Exploring a minibinder's interface with a DUF3168 protein

The target is a DUF3168 domain-containing protein, or possibly one domain of it, with this sequence: MLPIAPMPDVELVAIDLLAEVLDDSVTVGSEWPEDLAQHLPVVAVSLGPSGGSAIKAVTANRGLDIDVLAPTKGEARDLAALVSAHLIAAQGTKRPGAQIYGVDETSFIWLPDPVTNIPRYVLVMSMVVRPA

The binding site spans a set of strands and the loops beside them. The starting design, a helical minibinder of 63 residues, reads: MSEDYGGYESEAEFRRRQIRRMLRYIERQLAYLAKKYEETGDPKYKEDFDKYLEAYRKLKRQL

Predicted starting complex, target first:
């Protein structure tokens, strides 16, 4: 019966974790708010490219693309580093519905967009989970 | 870069993926601004819509 159990929603797991540990002034969600400038700083978590397949539904490796936006580059950088540190610190912990085994930062990139003029760092994280 | 390590990618693939993520955000902004213009008639929303549409076209050309 174990191979039938669905893998956790890693996007939601990360959002809920970050909302708990980050200052309440930080907007955490799965999408950028439509009125972005009024909600800074923002941490937006979305699933990135799929990792490897689940091994007989035991574990899943999921990629996360995380946008970190803030009024200044320094603030965005510092928040991005803090987000990565909190996610990595969650290795080996249990969250509602999910056991987290490994978390790795695979990219930490300054990626400004002249359209918005809002400073942005992009994190790519990988997270290995199982249902729990 | 290879898919078999779960998301490892080349610089070019990374750039294109980030452009596509930005395009999705702009699509949401366009829908929002069109709605606000329709609801309020405030020309500011139309001006912002036109700016985001131009940004959308410029970014899409980079794919």
């Amino acid at each position: 019966m174990l191979p039938i159990a669905p893998m956790p929603d890693v996007e939601l797991v990360a959002i809920d974790l970050l909302a708990e540990v980050l200052d309440d002034s930080v907007t955490v969600g799965s999408e950028w708010p439509e009125d972005l400038a009024q909600h800074l700083p923002v941490v937006a978590v979305s699933l990135g490219p799929s990792g490897g397949s689940a091994i007989k539904a035991v574990t899943a490796n999921r990629g996360l693309d995380i946008d970190v936006l803030a009024p200044t580059k320094g603030e965005a950088r510092d928040l991005a580093a803090l987000v990565s540190a909190h996610l990595i610190a969650a290795q080996g912990t249990k969250r509602p519905g999910a056991q987290i085994y490994g978390v790795d930062e695979t990219s930490f990139i300054w990626l400004p967009d002249p359209v918005t003029n809002i400073p942005r760092y992009v994190l790519v994280m990988s997270m290995v989970v199982r249902p729990a | 870069m290879s898919e078999d390590y779960g998301g490892y990618e080349s610089e070019a693939e990374f750039r294109r993926r980030q452009i596509r993520r930005m395009l999705r955000y702009i699509e949401r902004q366009l829908a929002y601004l069109a709605k606000k213009y329709e609801e309020t008639g405030d020309p500011k929303y139309k001006e912002d819509f036109d700016k985001y549409l131009e940004a959308y076209r410029k970014l899409k050309r980079q794919l």

The target's strands present acidic D65 and D67 along with nonpolar P49 and I109, while its loops supply E31, W32, E34, L111 and V115. The binder meets them mainly through its first helix. All structures and outcomes here are computed predictions, untested by experiment. Each variant is made from the baseline, the best design so far, and compared with it.

Does R17V/A55P reduce the binder's affinity? Yes, predicted affinity falls. In the first helix, R17 rests against target P49 and forms a salt bridge with target D65, while A55 in the second helix grazes target V115. Valine removes the charge and proline tends to break helices, so either could be responsible. The variant has no reliably modelled binding position and is dropped.

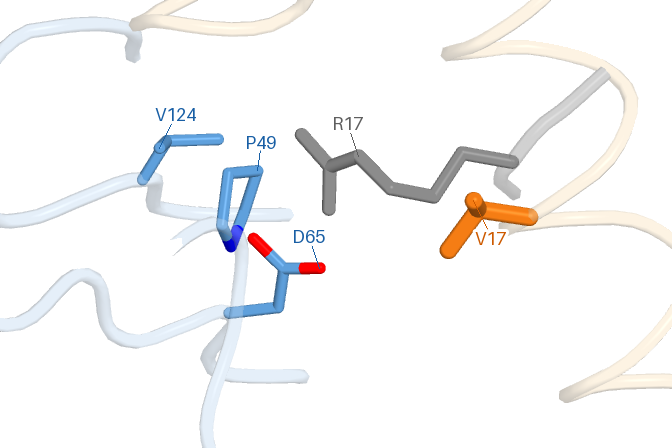
R17V is shown near target P49, D65 and V124, with the old side chain gray, the new one orange and target residues blue. The close-ups each come from a single predicted structure, whose polar contacts are dashed; a bond that most other predictions lack is treated as absent in the text.

Would a colleague be justified in expecting Q18W/R21K to bind more poorly than the baseline? Yes, it is predicted to bind more weakly. Both sit in the first helix, where Q18 contacts target L111, and R21 hydrogen-bonds to target S46 and pairs with target D65 and D67. The variant cannot be placed with confidence. Lysine may fail to reproduce arginine's broad network, or tryptophan may be too bulky.

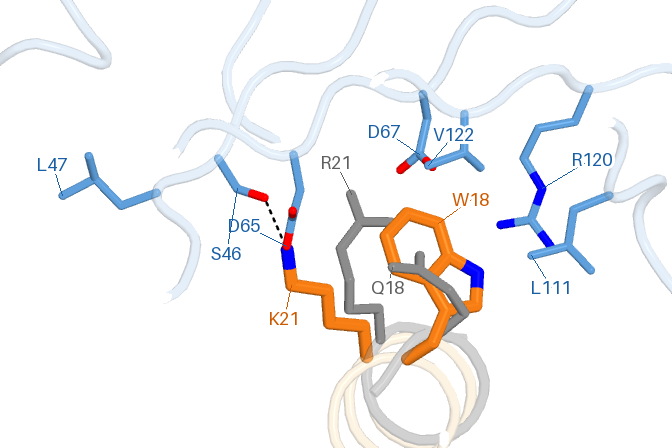
Q18W and R21K are shown with target S46, D65, D67, L111 and R120.

Is binding lost with G7S/M22K? Yes, modelled binding declines. G7 lies in a loop without lasting target contact, whereas M22 in the first helix leans on target W32. Putting a charge in that nonpolar contact may be costly, but the variant's placement is uncertain and the loop mutation could also matter.

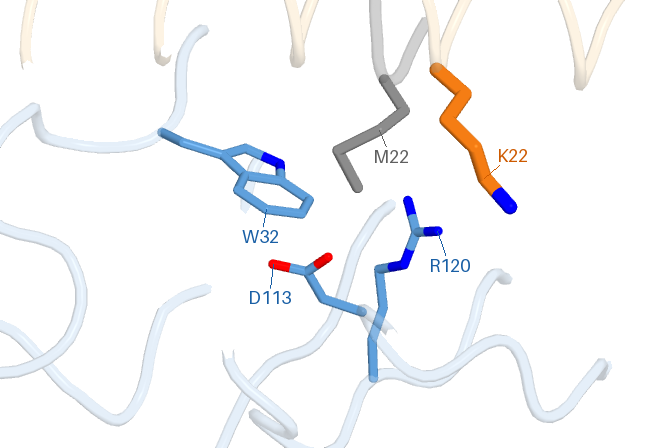
M22K is shown with target W32, D113 and R120.

After Y25S, how well does the binder bind? About as well as before, by prediction, so the baseline stays. Serine still touches target W32 from this first-helix position, and binder R21 and Q29 gain hydrogen bonds to the backbone of target D65 and P33, respectively. The large tyrosine ring seems dispensable.

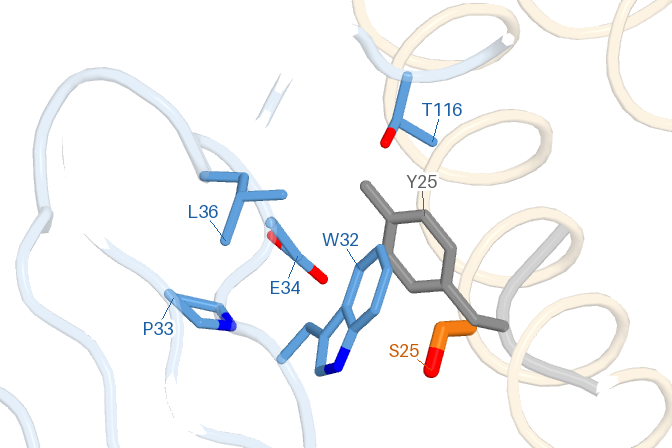
Y25S is shown with target W32, P33, E34, L36 and T116.

Does Y25F/R28L hurt or help? It hurts predicted binding. F25 keeps the contact with target W32 and reaches target L36. A helical turn away, R28 loses its salt bridge to target E31, and the leucine only brushes target E31 and W32. The lost charge pair is a plausible cause, though the mutations are not separated.

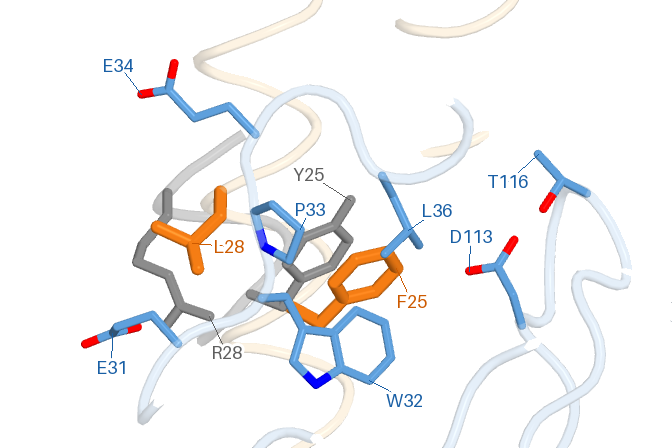
Y25F and R28L are shown with target E31, W32, E34 and L36.

Does Q29V reduce affinity? No, computed affinity holds steady, and the baseline is unchanged. Q29 lies against target E34 and hydrogen-bonds to its backbone, whereas valine hardly reaches it. New contacts may compensate: binder Y25 bonds to the backbone of target P33, and binder R28 forms a salt bridge with target E34.

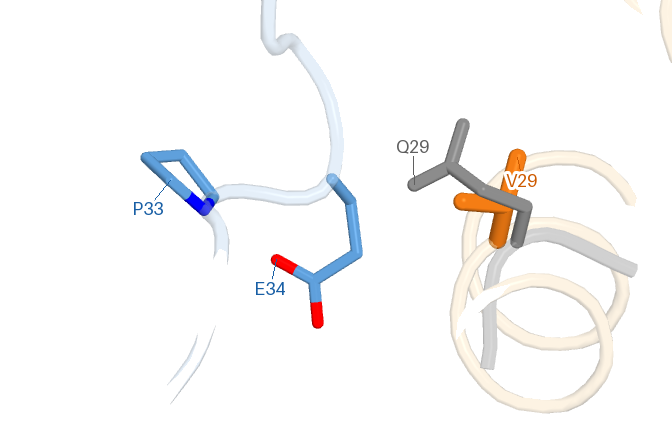
Q29V is shown with target P33 and E34.

Is it true that Y25H binds more poorly than the baseline? No, it is predicted to bind far more strongly, and it becomes the new baseline. Histidine keeps tyrosine's contact with target W32 and adds hydrogen bonds to target W32 and D67 as the binder shifts position. A compact ring with polar nitrogens seems to suit a spot that is both aromatic and acidic.

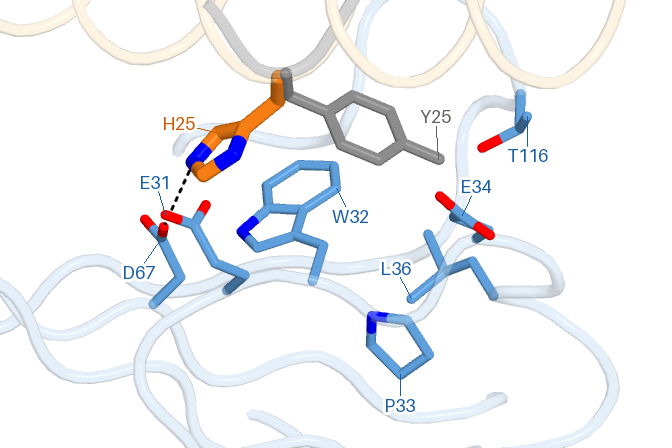
Y25H is shown with target E31, W32, E34 and D67.

Is binding lost with E3P? No, it is preserved in the prediction. Neither glutamate nor proline at this loop position engages the target consistently, which may explain the tolerance. The mutation is not kept.

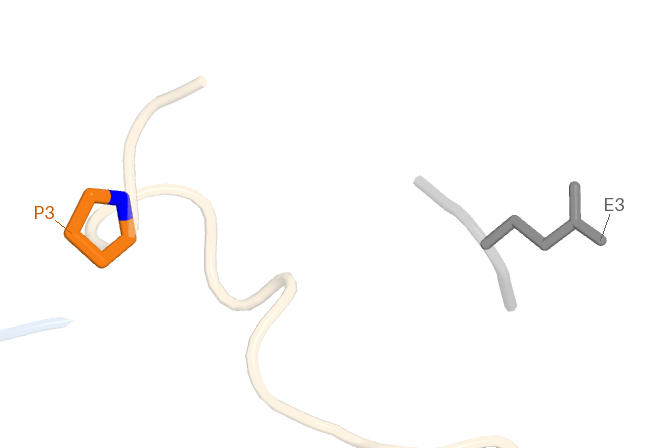
E3P is shown with the old binder laid onto the new pose and no target residue near enough to draw.

How well does the binder bind after F14G? It is expected to bind less well. In the baseline, F14 in the first helix covers target I109 and V124, and glycine gives up that nonpolar contact. The binder shifts, losing I26's contact with target V115 and Q29's bond to the backbone of target E34. A new hydrogen bond from Q18 to target D65 apparently cannot compensate, and glycine may also loosen the helix.

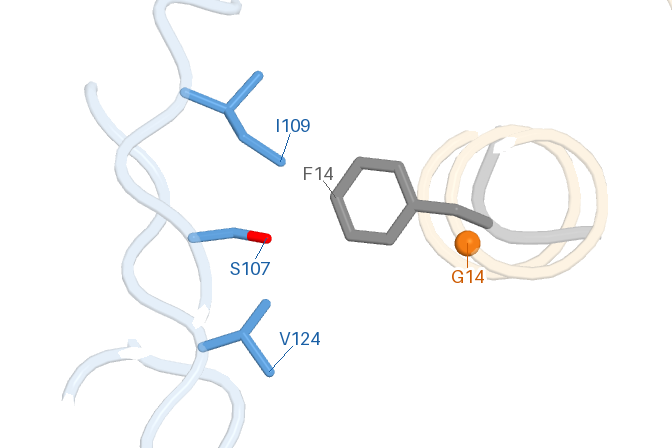
F14G is shown with target S107, I109 and V124.

Does D4E/R28K hurt or help? Neither, by prediction, so the baseline stands. Loop position 4 loses only a glancing contact with target T106. K28 gives up arginine's close fit against target E31 and its hydrogen bond to the backbone of target W32, but retains the salt bridge to E31. Positive charge may be the main requirement here.

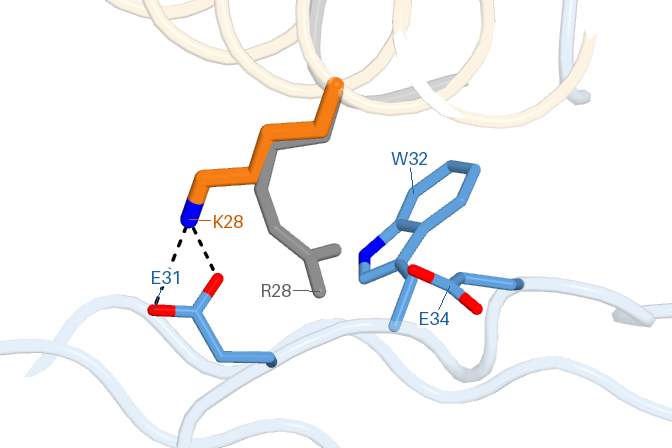
R28K is shown with target E31, W32 and E34.

Does D4A/Q29E reduce affinity? Yes, predicted affinity decreases. A4 loses the faint contact with target T106, and E29 loses the bond to the backbone of target E34, only skimming target E34 and D35. Binder I26 leaves target V115, although binder Y5 gains contact with target P49 and G63, and binder Y32 with target D35. Since valine at 29 also loses that bond without penalty, repulsion from the acidic loop is a likelier cause, though D4A cannot be excluded.

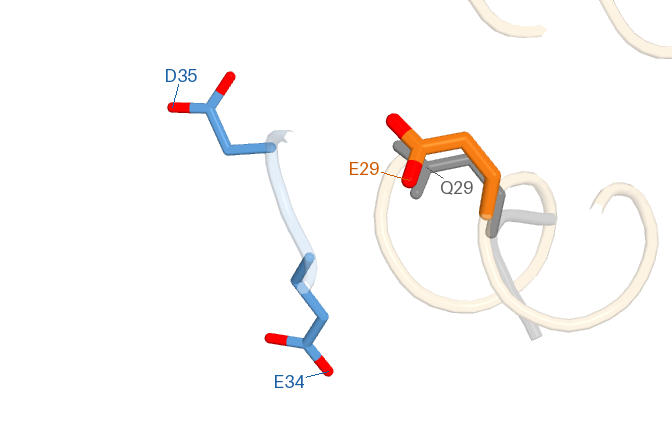
Q29E is shown with target E34 and D35.

If a colleague says H25F/Y32F binds more poorly than the baseline, do the predictions agree? Yes, it is predicted to bind far more weakly. F25 still touches target W32 but cannot make histidine's hydrogen bonds to target W32 and D67, and binder I26 loses target V115. Farther along the first helix, F32 contacts target E34 just as tyrosine does. Suspicion falls on position 25, but this pair alone cannot settle it.

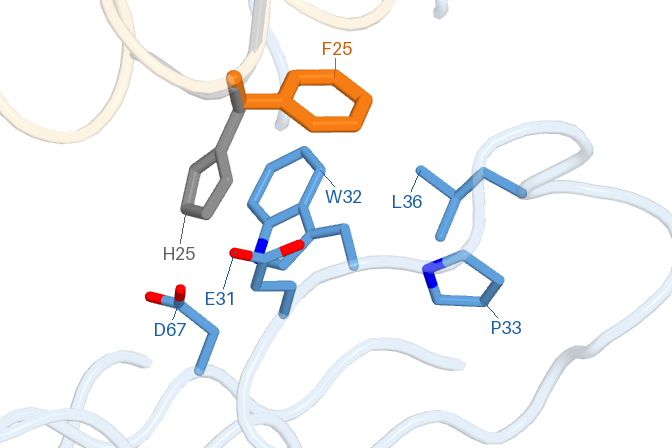
H25F is shown with target E31, W32, P33, L36 and D67.

Is binding lost with M22Y/Y52F? No, modelled binding improves, and both mutations enter the baseline. M22 touches target W32 and P114, while Y22 also reaches target D113 and V115 and hydrogen-bonds to D113. In the second helix, F52 keeps tyrosine's contact with target V115. A ring tipped with a hydroxyl may fit the loops around position 22 better, though neither mutation is tried alone.

Other contacts rearrange too. Binder R21 gains a bond to the backbone of target D65, R28 pairs with target E34, and Q29 settles against that same residue. Binder H25 loses its hydrogen bonds, and I26 loses target V115.

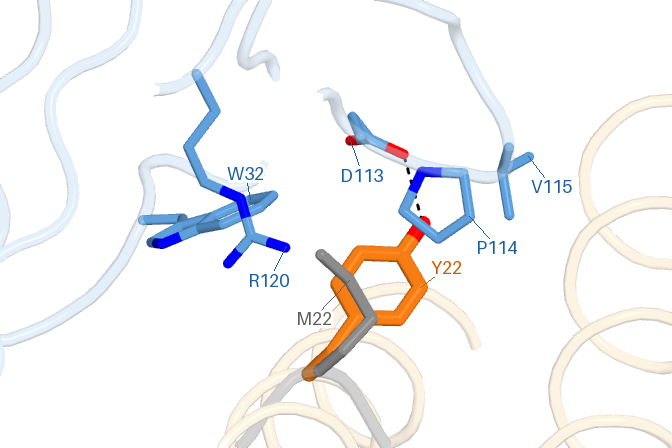
M22Y is shown with target W32, D113, P114, V115 and R120.

After Y32F alone, how well does the binder bind? About as well as before, in the model, so tyrosine stays. Either ring lies against target E34, suggesting that the hydroxyl adds little. This also points to H25F as the source of the earlier large loss, although the baseline has since changed.

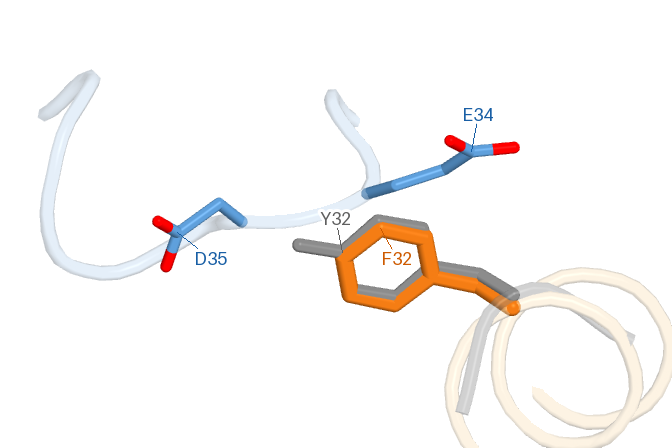
Y32F is shown with target E34 and D35.

Does I26V/Y32W hurt or help? It helps predicted binding, and both mutations are carried forward. Neither isoleucine nor valine at first-helix position 26 makes a lasting target contact here. The binder's larger W32 ring extends from target E34 to D35, but that alone does not establish which mutation matters.

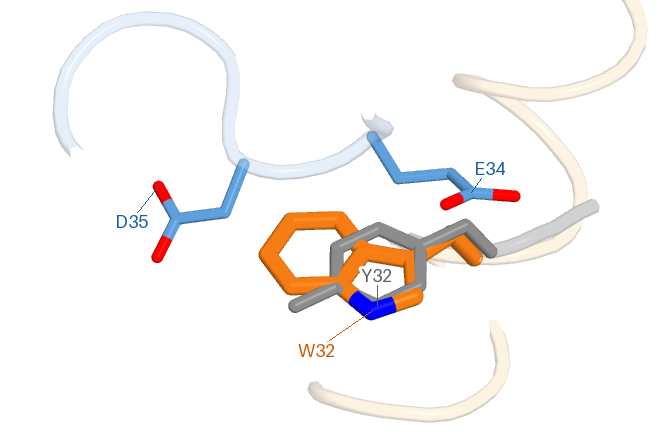
Y32W is shown with target E34 and D35.

Does reverting the binder with W32Y reduce affinity? No, computed affinity is about level, and tryptophan stays in the baseline. Tyrosine keeps target E34 and gives up D35 at no clear cost. This hints that I26V contributes to the preceding gain, in a way the contacts do not explain.

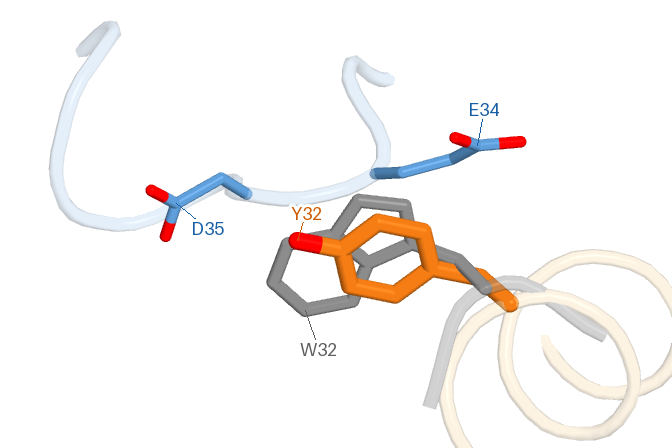
Binder W32Y is shown with target E34 and D35.

Is it fair to expect H25L/W32R to bind more poorly than the baseline? Yes, predicted binding is far weaker. L25 still touches target W32, and binder R32 loses target D35 but adds a salt bridge to target E34. The binder shifts, however: R21 loses its backbone bond to target D65, and R28 loses its fit against target E31 and its backbone bond to target W32. Histidine may help seat the helix even without its hydrogen bonds, or position 32 may need a ring.

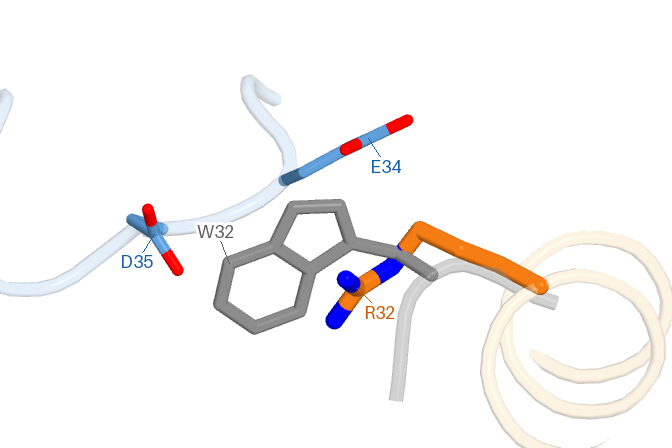
Binder W32R is shown with target E34 and D35.

The best design carries M22Y/Y25H/I26V/Y32W/Y52F. It has a confidently modelled interface and is predicted to bind far better than the start. Its sequence is: MSEDYGGYESEAEFRRRQIRRYLRHVERQLAWLAKKYEETGDPKYKEDFDKFLEAYRKLKRQL

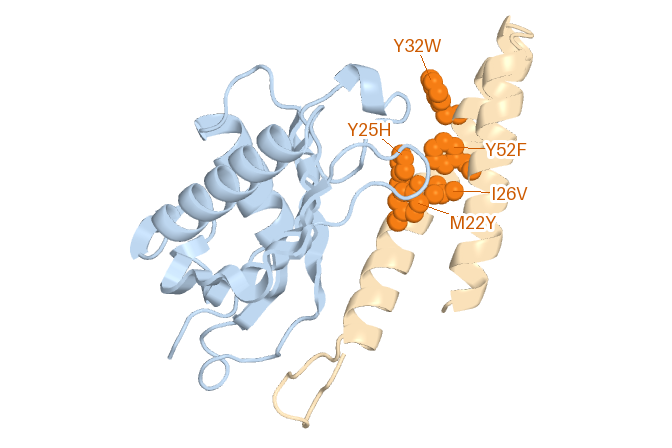
The final complex is shown with the target pale blue, the binder pale orange and side chains that differ from the start as orange spheres.

The predictions favor a helix that matches this target's mix of acidic and nonpolar patches. Over the strands, that means a large nonpolar residue at binder position 14 against target I109, glutamine at 18 against target L111, and arginines at 17 and 21 facing target D65, with R21 also reaching target S46 and D67. Histidine at 25, beside target W32, is the clearest single preference. Tyrosine at 22, spanning target W32 and the loop from D113 to V115, is favored together with phenylalanine at 52.

Along the target's acidic loop, the predictions favor a positive charge at binder position 28, a neutral residue at 29 and an aromatic ring at 32, with valine at 26 a possible indirect help. They argue against glycine at 14 and, with the caution due to paired mutations, against purely nonpolar residues at 25, lysine at 22, glutamate at 29, proline in the second helix and replacing the arginines that face the target's aspartates.